The starting design is a 65-residue minibinder against a GCN5-related N-acetyltransferase from Enterobacterales, and the model finds no convincing way to seat it on the target. None of these binders has been made or assayed, so every structure and binding effect is a prediction.

Target sequence: MSKSPDIVVFMRRAEESDVEIVREIVLAAYSKWISVIGREPTPMTADFNKALHEHDIYLAIIAGDVVGLIEIRLHADHLWIENVAVHPLRQGIGIGRRLLSYVEGKAAQAEIGEIRLQTNEAFEANIALYVALGYEIDKREPFMGGKTIFMRKNCSGYKAAPEIKIS

Starting binder: MEISEEELERLLERAIEYVKKHPELSPKKAGEKFLLEIIREKGGFGSKENQVKVYRYLMEKLKKQ

The predicted pose of the binder on its target:
């Protein structure tokens, strides 16, 4: 059948004036997990002003609307992904993959060969996305009555993310 | 931003006091409750990575109380 029209996603760095939309996206994206883990996920309690000041946050924008974000920190030997959030009404159309691909490019630009993150073991859709993109589980640690999953991806040689086929 | 050893030690002192005030809870459960309240109030020590480091530190130290 015919291809869907390409969706144009504009990427820009968030500034401190973006605090309200950053907060809105994170709260909206994480609210579905409250019933799964029996508490608010800790990204919902972040100090968003401090995060905007101290971390690199990138916004995904479609037709002028912020639809997602990714929050990172650069370290000497790895890029740390602090948060990935996509507005619930815009999930399922590849924005998460686009955000992750974007920061993998940032790692390459900084000559950093490894990306690391953590996620709650109960966030199965997020883990599946990371695995599909070539992230591997590094370790599990107890956290707040459950477990947090540390994941990493080796980006030495600037490898493309694996292609995902969905039937 | 990394959490310092001094900050961890001060958090431990506060956690021990919290555990003493909640004798109906195990030290583990009281420590978890304390940490969640701090995360909600202060936004989680600057990163999720720090939250896990603090959790591990407190849980190990509170076992010895």
């Amino acid at each position: 059948m015919s291809k869907s029209p390409d969706i144009v996603v504009f990427m820009r760095r968030a500034e401190e004036s973006d605090v309200e939309i950053v907060r809105e996206i994170v709260l909206a994206a994480y609210s579905k997990w409250i019933s799964v883990i029996g508490r608010e996920p800790t990204p919902m309690t972040a100090d968003f002003n401090k995060a905007l000041h101290e971390h690199d946050i990138y916004l995904a924008i479609i037709a002028g609307d912020v639809v997602g974000l990714i929050e990172i920190r650069l370290h000497a030997d790895h890029l740390w992904i602090e948060n990935v959030a996509v507005h619930p009404l815009r999930q399922g159309i590849g924005i998460g993959r686009r955000l992750l691909s974007y920061v993998e490019g940032k790692a390459a630009q900084a000559e950093i060969g490894e990306i690391r993150l953590q996620t709650n073991e109960a966030f199965e859709a997020n883990i599946a996305l990371y695995v599909a993109l070539g992230y591997e589980i590094d370790k599990r640690e107890p956290f707040m009555g459950g477990k947090t999953i540390f994941m990493r991806k080796n980006c030495s040689g600037y490898k493309a993310a694996p292609e995902i086929k969905i039937s | 931003m990394e959490i310092s050893e001094e900050e961890l030690e001060r958090l431990l002192e506060r956690a021990i006091e919290y555990v003493k005030k909640h004798p109906e809870l195990s030290p583990k459960k009281a420590g978890e409750k304390f940490l969640l309240e701090i995360i909600r109030e202060k936004g989680g020590f600057g990163s999720k990575e720090n939250q896990v480091k603090v959790y591990r530190y407190l849980m190990e130290k509170l076992k010895k109380q």

Each trial alters the baseline, meaning the best design so far, and is compared with it.

## Trial 1: K48S

Binder K48, in helix 3, has no dependable contacts because the starting placement is uncertain. With serine there, the design ranks higher and becomes the baseline.

S48 hydrogen bonds to target W80 and E82 and rests against Q118, while its backbone bonds to E82 and Q118. A small polar side chain probably lets the helix get close to these strand residues, where a long lysine would be in the way.

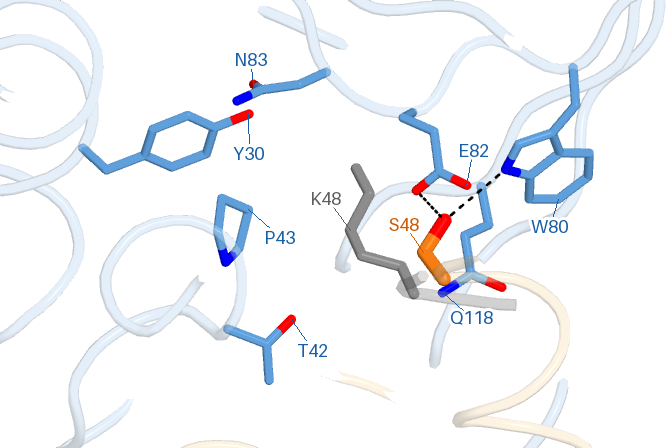
K48S near target W80, E82 and Q118, with the old side chain gray, the new one orange and target residues blue. Only one of the repeated predictions is pictured each time, with dashes for its possible hydrogen bonds; a bond that most other predictions lack is treated as absent in the text.

## Trial 2: E32Y

In helix 2, binder E32 lies against target M144 and hydrogen bonds to the backbone of G145. The tyrosine variant is far inferior by the score.

It has no reliable placement. A rigid ring may be unable to reach the backbone of that target loop as the flexible glutamate does.

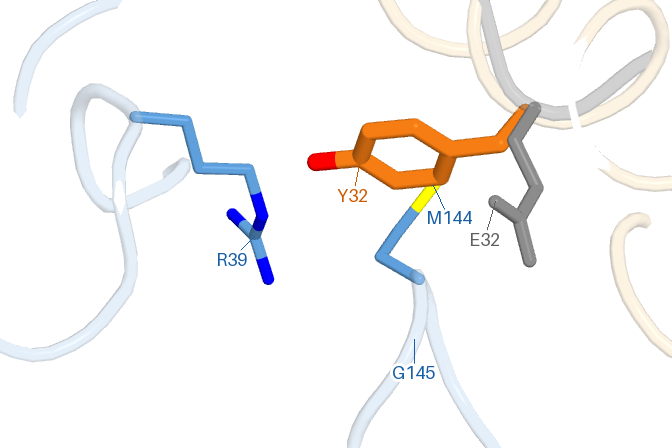
E32Y laid onto the baseline pose, with target R39, M144 and G145.

## Trial 3: S48Y and E49V

Binder S48 bonds to target W80, E82 and Q118, and its neighbor E49 leans on W80. Changing both makes the design less likely to bind, by the model.

The docking becomes uncertain. Tyrosine may crowd the serine's site and valine may be too short to cover W80, but the effects cannot be separated.

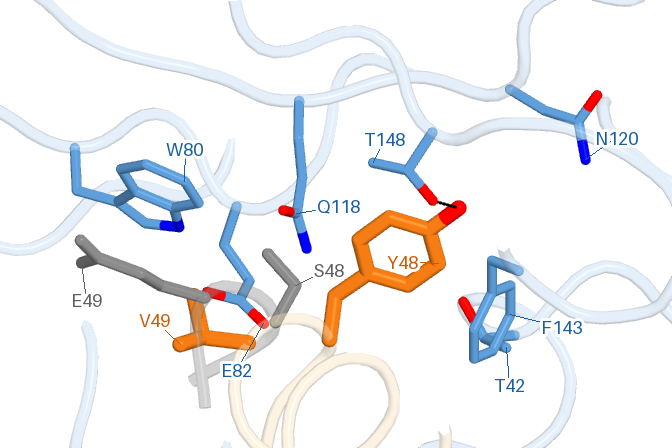
S48Y and E49V, with target W80, E82 and Q118.

## Trial 4: Q51R and R56M

On helix 3, binder Q51 hydrogen bonds to target T42 and touches F143, while R56 forms a salt bridge with target E141. This pair is expected to reduce affinity sharply.

No trustworthy pose remains. Methionine cannot form the salt bridge, and arginine may be too long for the space beside T42. Either could be responsible.

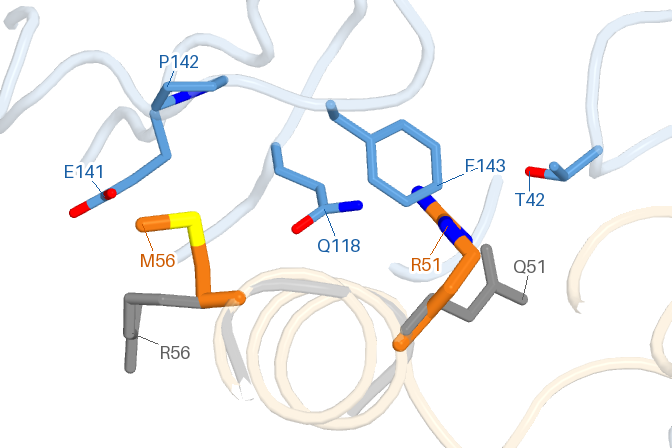
Q51R and R56M laid onto the baseline pose, with target T42, E141 and F143.

## Trial 5: L35Q

Binder L35, in helix 2, sits against target M144. Glutamine in its place ranks far lower.

The model can no longer place the binder with confidence. Since the two side chains are similar in size, the likely problem is a polar amide where the methionine favors a hydrophobic partner.

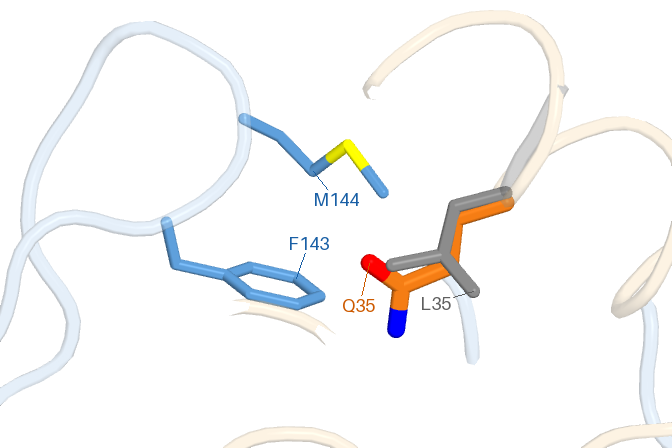
L35Q laid onto the baseline pose, with target F143 and M144.

## Trial 6: S48W

This time S48, the binder's hydrogen-bonding link to target W80, E82 and Q118, is changed alone. By the score, tryptophan is greatly inferior.

The pose is again unresolved. Lysine, tyrosine and tryptophan have all appeared here in poorly placed designs, which suggests that the site has room only for a small residue.

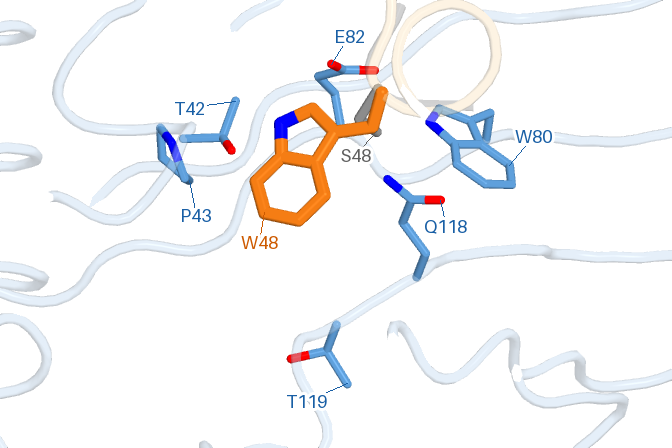
S48W, with target W80, E82 and Q118.

## Trial 7: R40E, G43D and V52L

Binder R40 forms a salt bridge with target E40 and touches T45. Binder G43, in the loop after helix 2, grazes target T45, A46 and D47, and binder V52 nestles against target E141, F143, T148 and F150. The model finds the triple variant much less likely to bind.

It has no settled pose. Two of the changes put negative charge near target E40 and D47, so repulsion is plausible. Leucine's own effect at 52 is unknown.

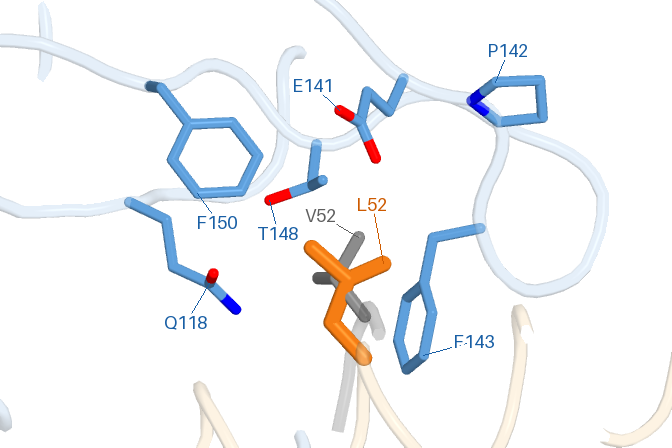
V52L, with target E141, F143, T148 and F150.

## Trial 8: I39F

Binder I39, in helix 2, touches only target T42. Phenylalanine is expected to enhance affinity greatly, and it joins the baseline.

F39 keeps T42 and also reaches target T45, F143 and M144. The larger ring appears to fill the gap between the target's threonine-bearing helix and its hydrophobic loop. The gain comes even though binder L36 loses its packing against target R39 and M144, and V52 its contact with target E141.

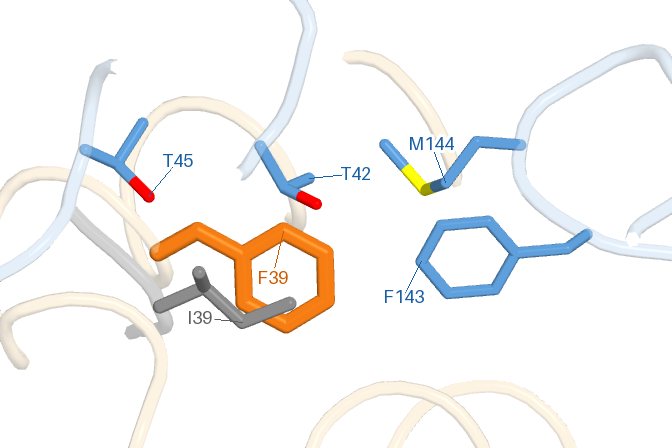
I39F, with target T42, T45, F143 and M144.

## Trial 9: G31A and V52F

Binder G31, in helix 2, has no steady contact with the target, while V52 now touches target F143 and F150. The pair is superior by the score, so both changes carry forward.

F52 meets target E141, T148 and F150, giving up F143. Its ring may cover this strand surface better than valine does. A31 still makes no steady contact, but alanine favors helices more than glycine, so either change could be helping.

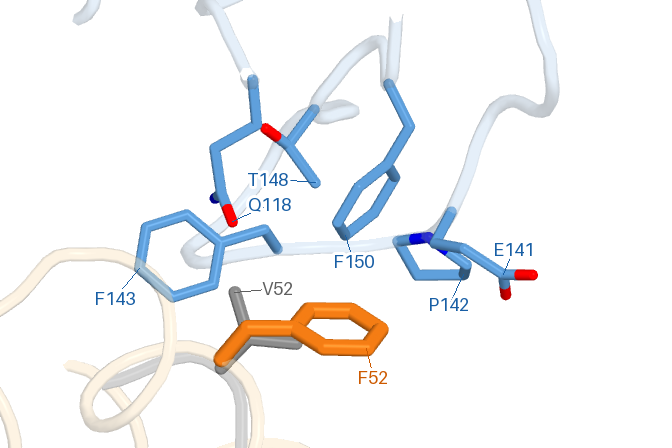
V52F, with target E141, F143, T148 and F150.

## Trial 10: L36E, F45L and S47N

Binder L36 only brushes target R39, E40, T45 and M144. In the binder's loop, F45 has no steady contact and S47 skims target R73 and E82. Together the changes rank higher, and all three enter the baseline.

E36 now lies against target R39, a suitable neighbor for an acid, although no salt bridge appears. N47 rests on target R73, and L45 has no steady partner.

Elsewhere, binder G44 gains a backbone-to-backbone hydrogen bond with target T45, the S48 backbone regains its bond to Q118, and Q51 packs against T42. Binder G46 loses a backbone bond to target H55. The loop seems to settle differently, but no single change can be credited.

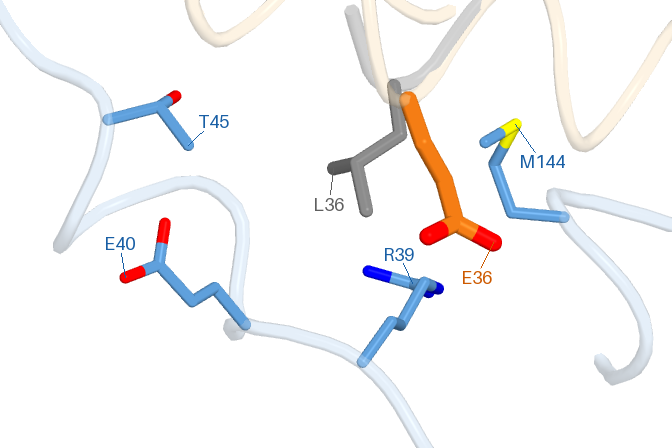
L36E, with target R39, E40, T45 and M144.

## Trial 11: G44P

Binder G44 makes the loop's backbone hydrogen bond to target T45. Proline here is expected to cut affinity substantially.

P44 has no steady contact. Binder F39 also comes away from target T42 and T45, and S48 loses its backbone bond to Q118. Proline lacks a backbone NH and cannot adopt many of glycine's conformations, so it probably reshapes the loop and disturbs the helices on either side.

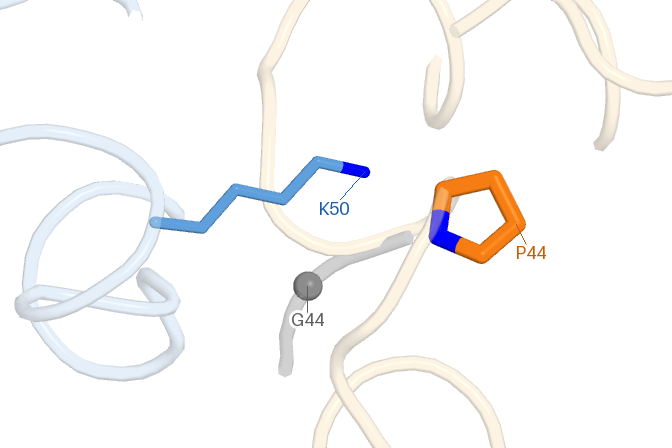
G44P with the old binder laid onto the new pose, and target K50.

## Trial 12: F39I, N47S and Q51D

Binder F39 spans target T42, T45, F143 and M144, N47 touches target R73, and Q51 meets T42 and F143. Two return to their starting identities, while Q51 becomes aspartate. The result ranks much lower.

I39 reaches only T42, S47 hardly meets R73 and E82, and D51 keeps F143 but loses the hydrogen bond to T42. The loop's backbone bond shifts from binder G44 with target T45 to binder G43 with target D47. Binder M1 and R40 pick up target R73 and T45, respectively, without making up the difference. Given trial 8, losing the ring at 39 probably explains part of the drop.

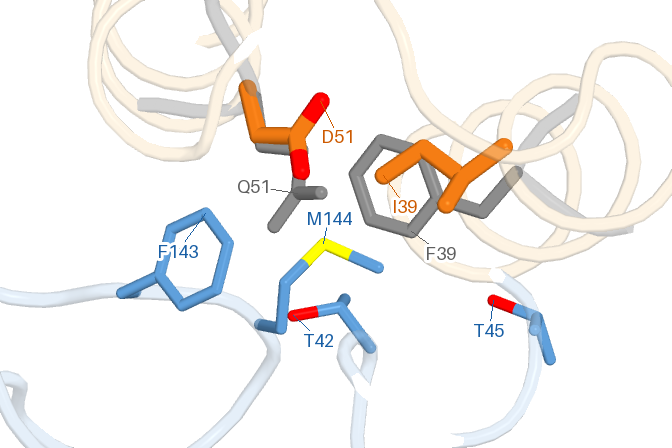
F39I and Q51D, with target T42, T45, F143 and M144.

## Trial 13: G43E

Binder G43 makes only glancing contact with target T45, A46 and D47. With glutamate, binding is far less likely according to the model.

No dependable pose emerges. The turn may need glycine's flexibility or small size, and an acid near target D47 could add repulsion. Even a residue with little contact can matter a great deal.

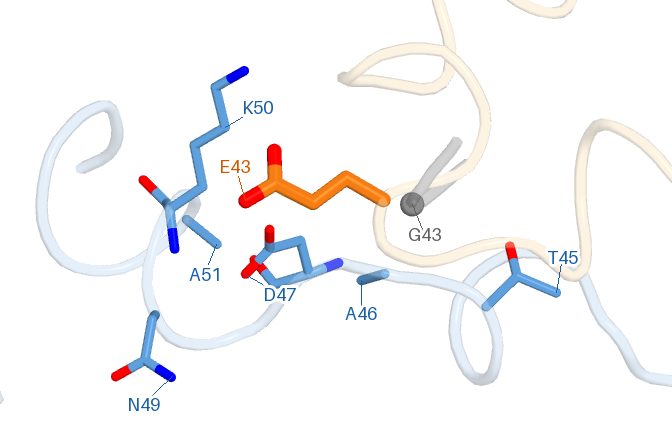
G43E laid onto the baseline pose, with target T45, A46 and D47.

## Trial 14: F39Y and E49D

Binder F39 sits among target T42, T45, F143 and M144. Binder E49 now forms a salt bridge with target R73, hydrogen bonds to H75 and lies on W80. These two conservative changes prove far inferior by the score.

The placement is unreliable. Aspartate keeps the charge but is one carbon shorter, perhaps too short for E49's partners. The added hydroxyl at 39 may also carry a cost.

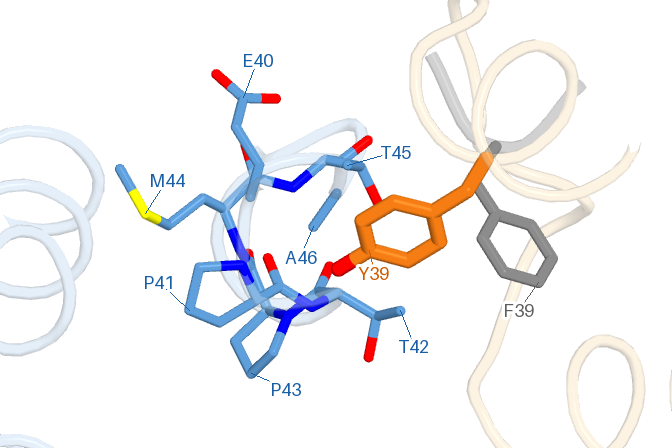
F39Y laid onto the baseline pose, with target T42 and T45.

## Trial 15: N47D and Y55F

Binder N47 rests on target R73, and Y55, in helix 3, lies along target P142, F143 and M144. A large loss of affinity is predicted for this pair.

The binder's position becomes uncertain, which the contacts do not readily explain. Phenylalanine keeps the ring, and aspartate might be expected to suit an arginine.

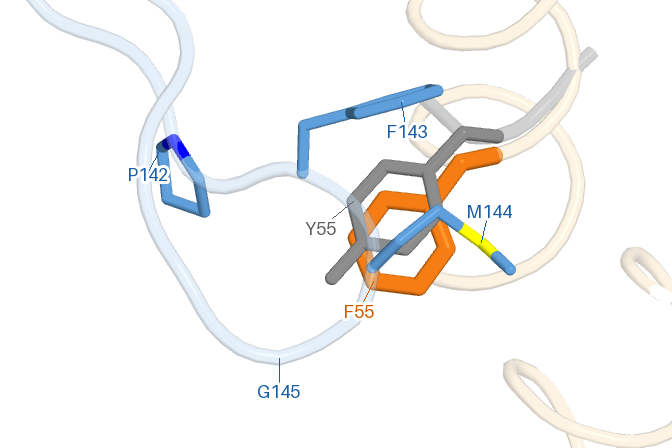
Y55F laid onto the baseline pose, with target P142, F143 and M144.

## Trial 16: G43H, N47E and Y55F

Binder G43 is close to target T45, A46 and D47, N47 touches target R73, and Y55 covers target P142, F143 and M144. This combination ranks well below the baseline.

It has no convincing pose. Every replacement of G43 so far has accompanied a large drop, so size or backbone shape may matter beyond charge. However, the acid at 47 and Y55F both echo trial 15, leaving the cause open.

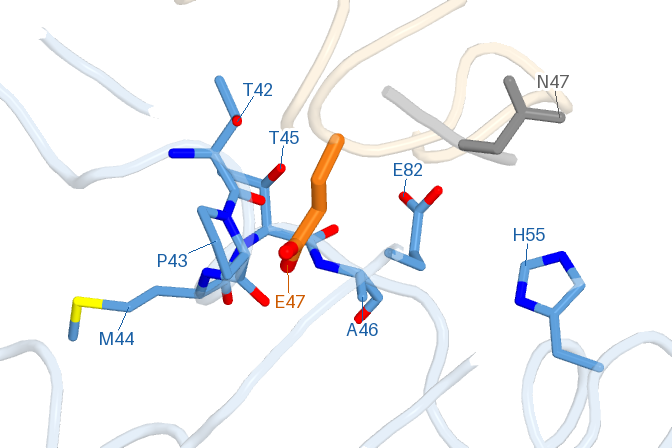
N47E laid onto the baseline pose, with target T45, A46, H55 and E82.

## Trial 17: L35R and E49D

Binder L35 contacts target M144, and E49 engages target R73, H75 and W80. By the model, the double variant is much less likely to bind.

The model cannot settle on a placement. Arginine, like glutamine earlier, puts a polar group beside the methionine. E49D has now appeared in two large drops, though never alone.

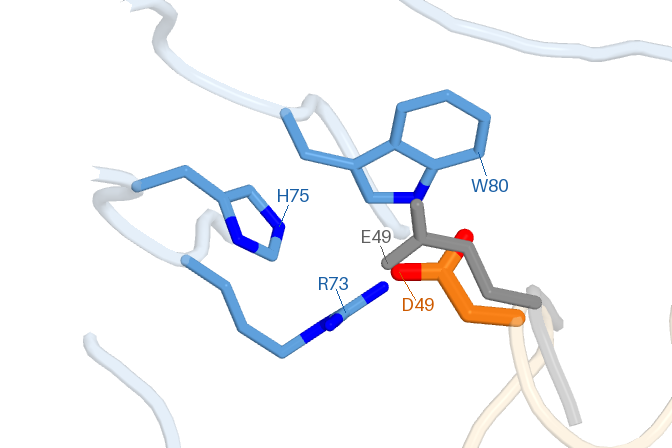
E49D laid onto the baseline pose, with target R73, H75 and W80.

## Trial 18: F39Y, F52R and Y55H

All three binder residues are aromatic. F39 touches target T42, T45, F143 and M144, F52 touches E141, T148 and F150, and Y55 touches P142, F143 and M144. The variant is inferior by the score, and the baseline stays.

Y39 keeps the phenylalanine's partners, which hints that E49D was the larger problem in trial 14. R52 hydrogen bonds to target Q118 and lies against it, F143 and F150. Binder H55 loses P142 but bonds to the backbone of M144, and binder G43 gains a backbone bond with target D47.

Meanwhile, binder S48 loses its bonds to target W80 and Q118, and E49 its bond to H75. The new polar contacts may come at the expense of these established ones.

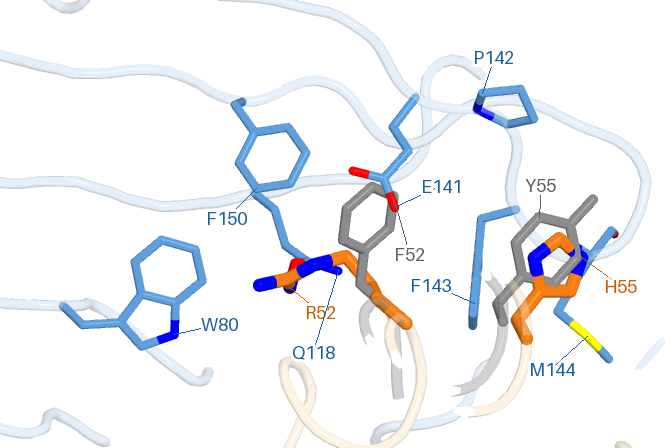
F52R and Y55H, with target Q118, P142, F143, M144 and F150.

## The resulting design

The best design comes from trial 10 and carries G31A, L36E, I39F, F45L, S47N, K48S and V52F. It ranks far higher than the start and has a confidently predicted interface.

Final binder: MEISEEELERLLERAIEYVKKHPELSPKKAAEKFLEEIFREKGGLGNSENQFKVYRYLMEKLKKQ

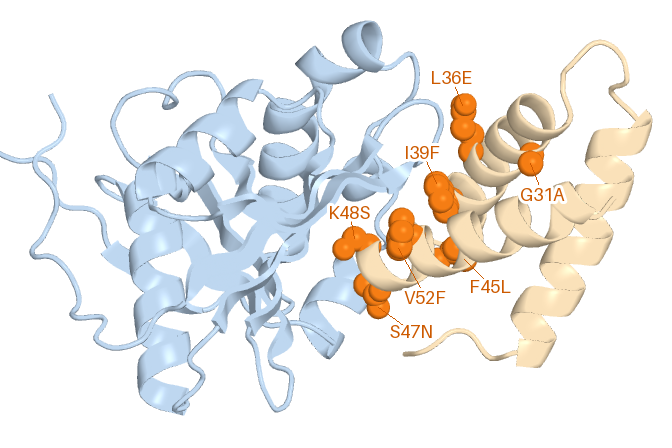
The final complex, with the target pale blue, the binder pale orange and side chains that differ from the start as orange spheres.

The predictions favor hydrophobic cover for target F143 and M144. Binder F39 has the clearest support, linking that loop to target T42 and T45, with L35 and Y55 alongside. Binder E32 caps the loop through the G145 backbone, and Q51 supplies a hydrogen bond to T42.

Against the target's strands, they favor a small hydrogen-bonding serine at binder position 48, facing W80, E82 and Q118. On evidence from combined changes, they also favor a long acid at 49 for target R73 and H75, and an aromatic ring at 52 for E141, T148 and F150. Binder E36 and N47, against target R39 and R73, have similarly shared support. In the binder's loop, glycines at 43 and 44 appear to let the backbone meet target T45.

The changes the predictions most clearly argue against are bulk at binder position 48, a polar residue at 35, tyrosine at 32, glutamate at 43 and proline at 44. Shortening E49, putting an acid at 47 and replacing Q51 or Y55 also look risky, though none of these is tried alone.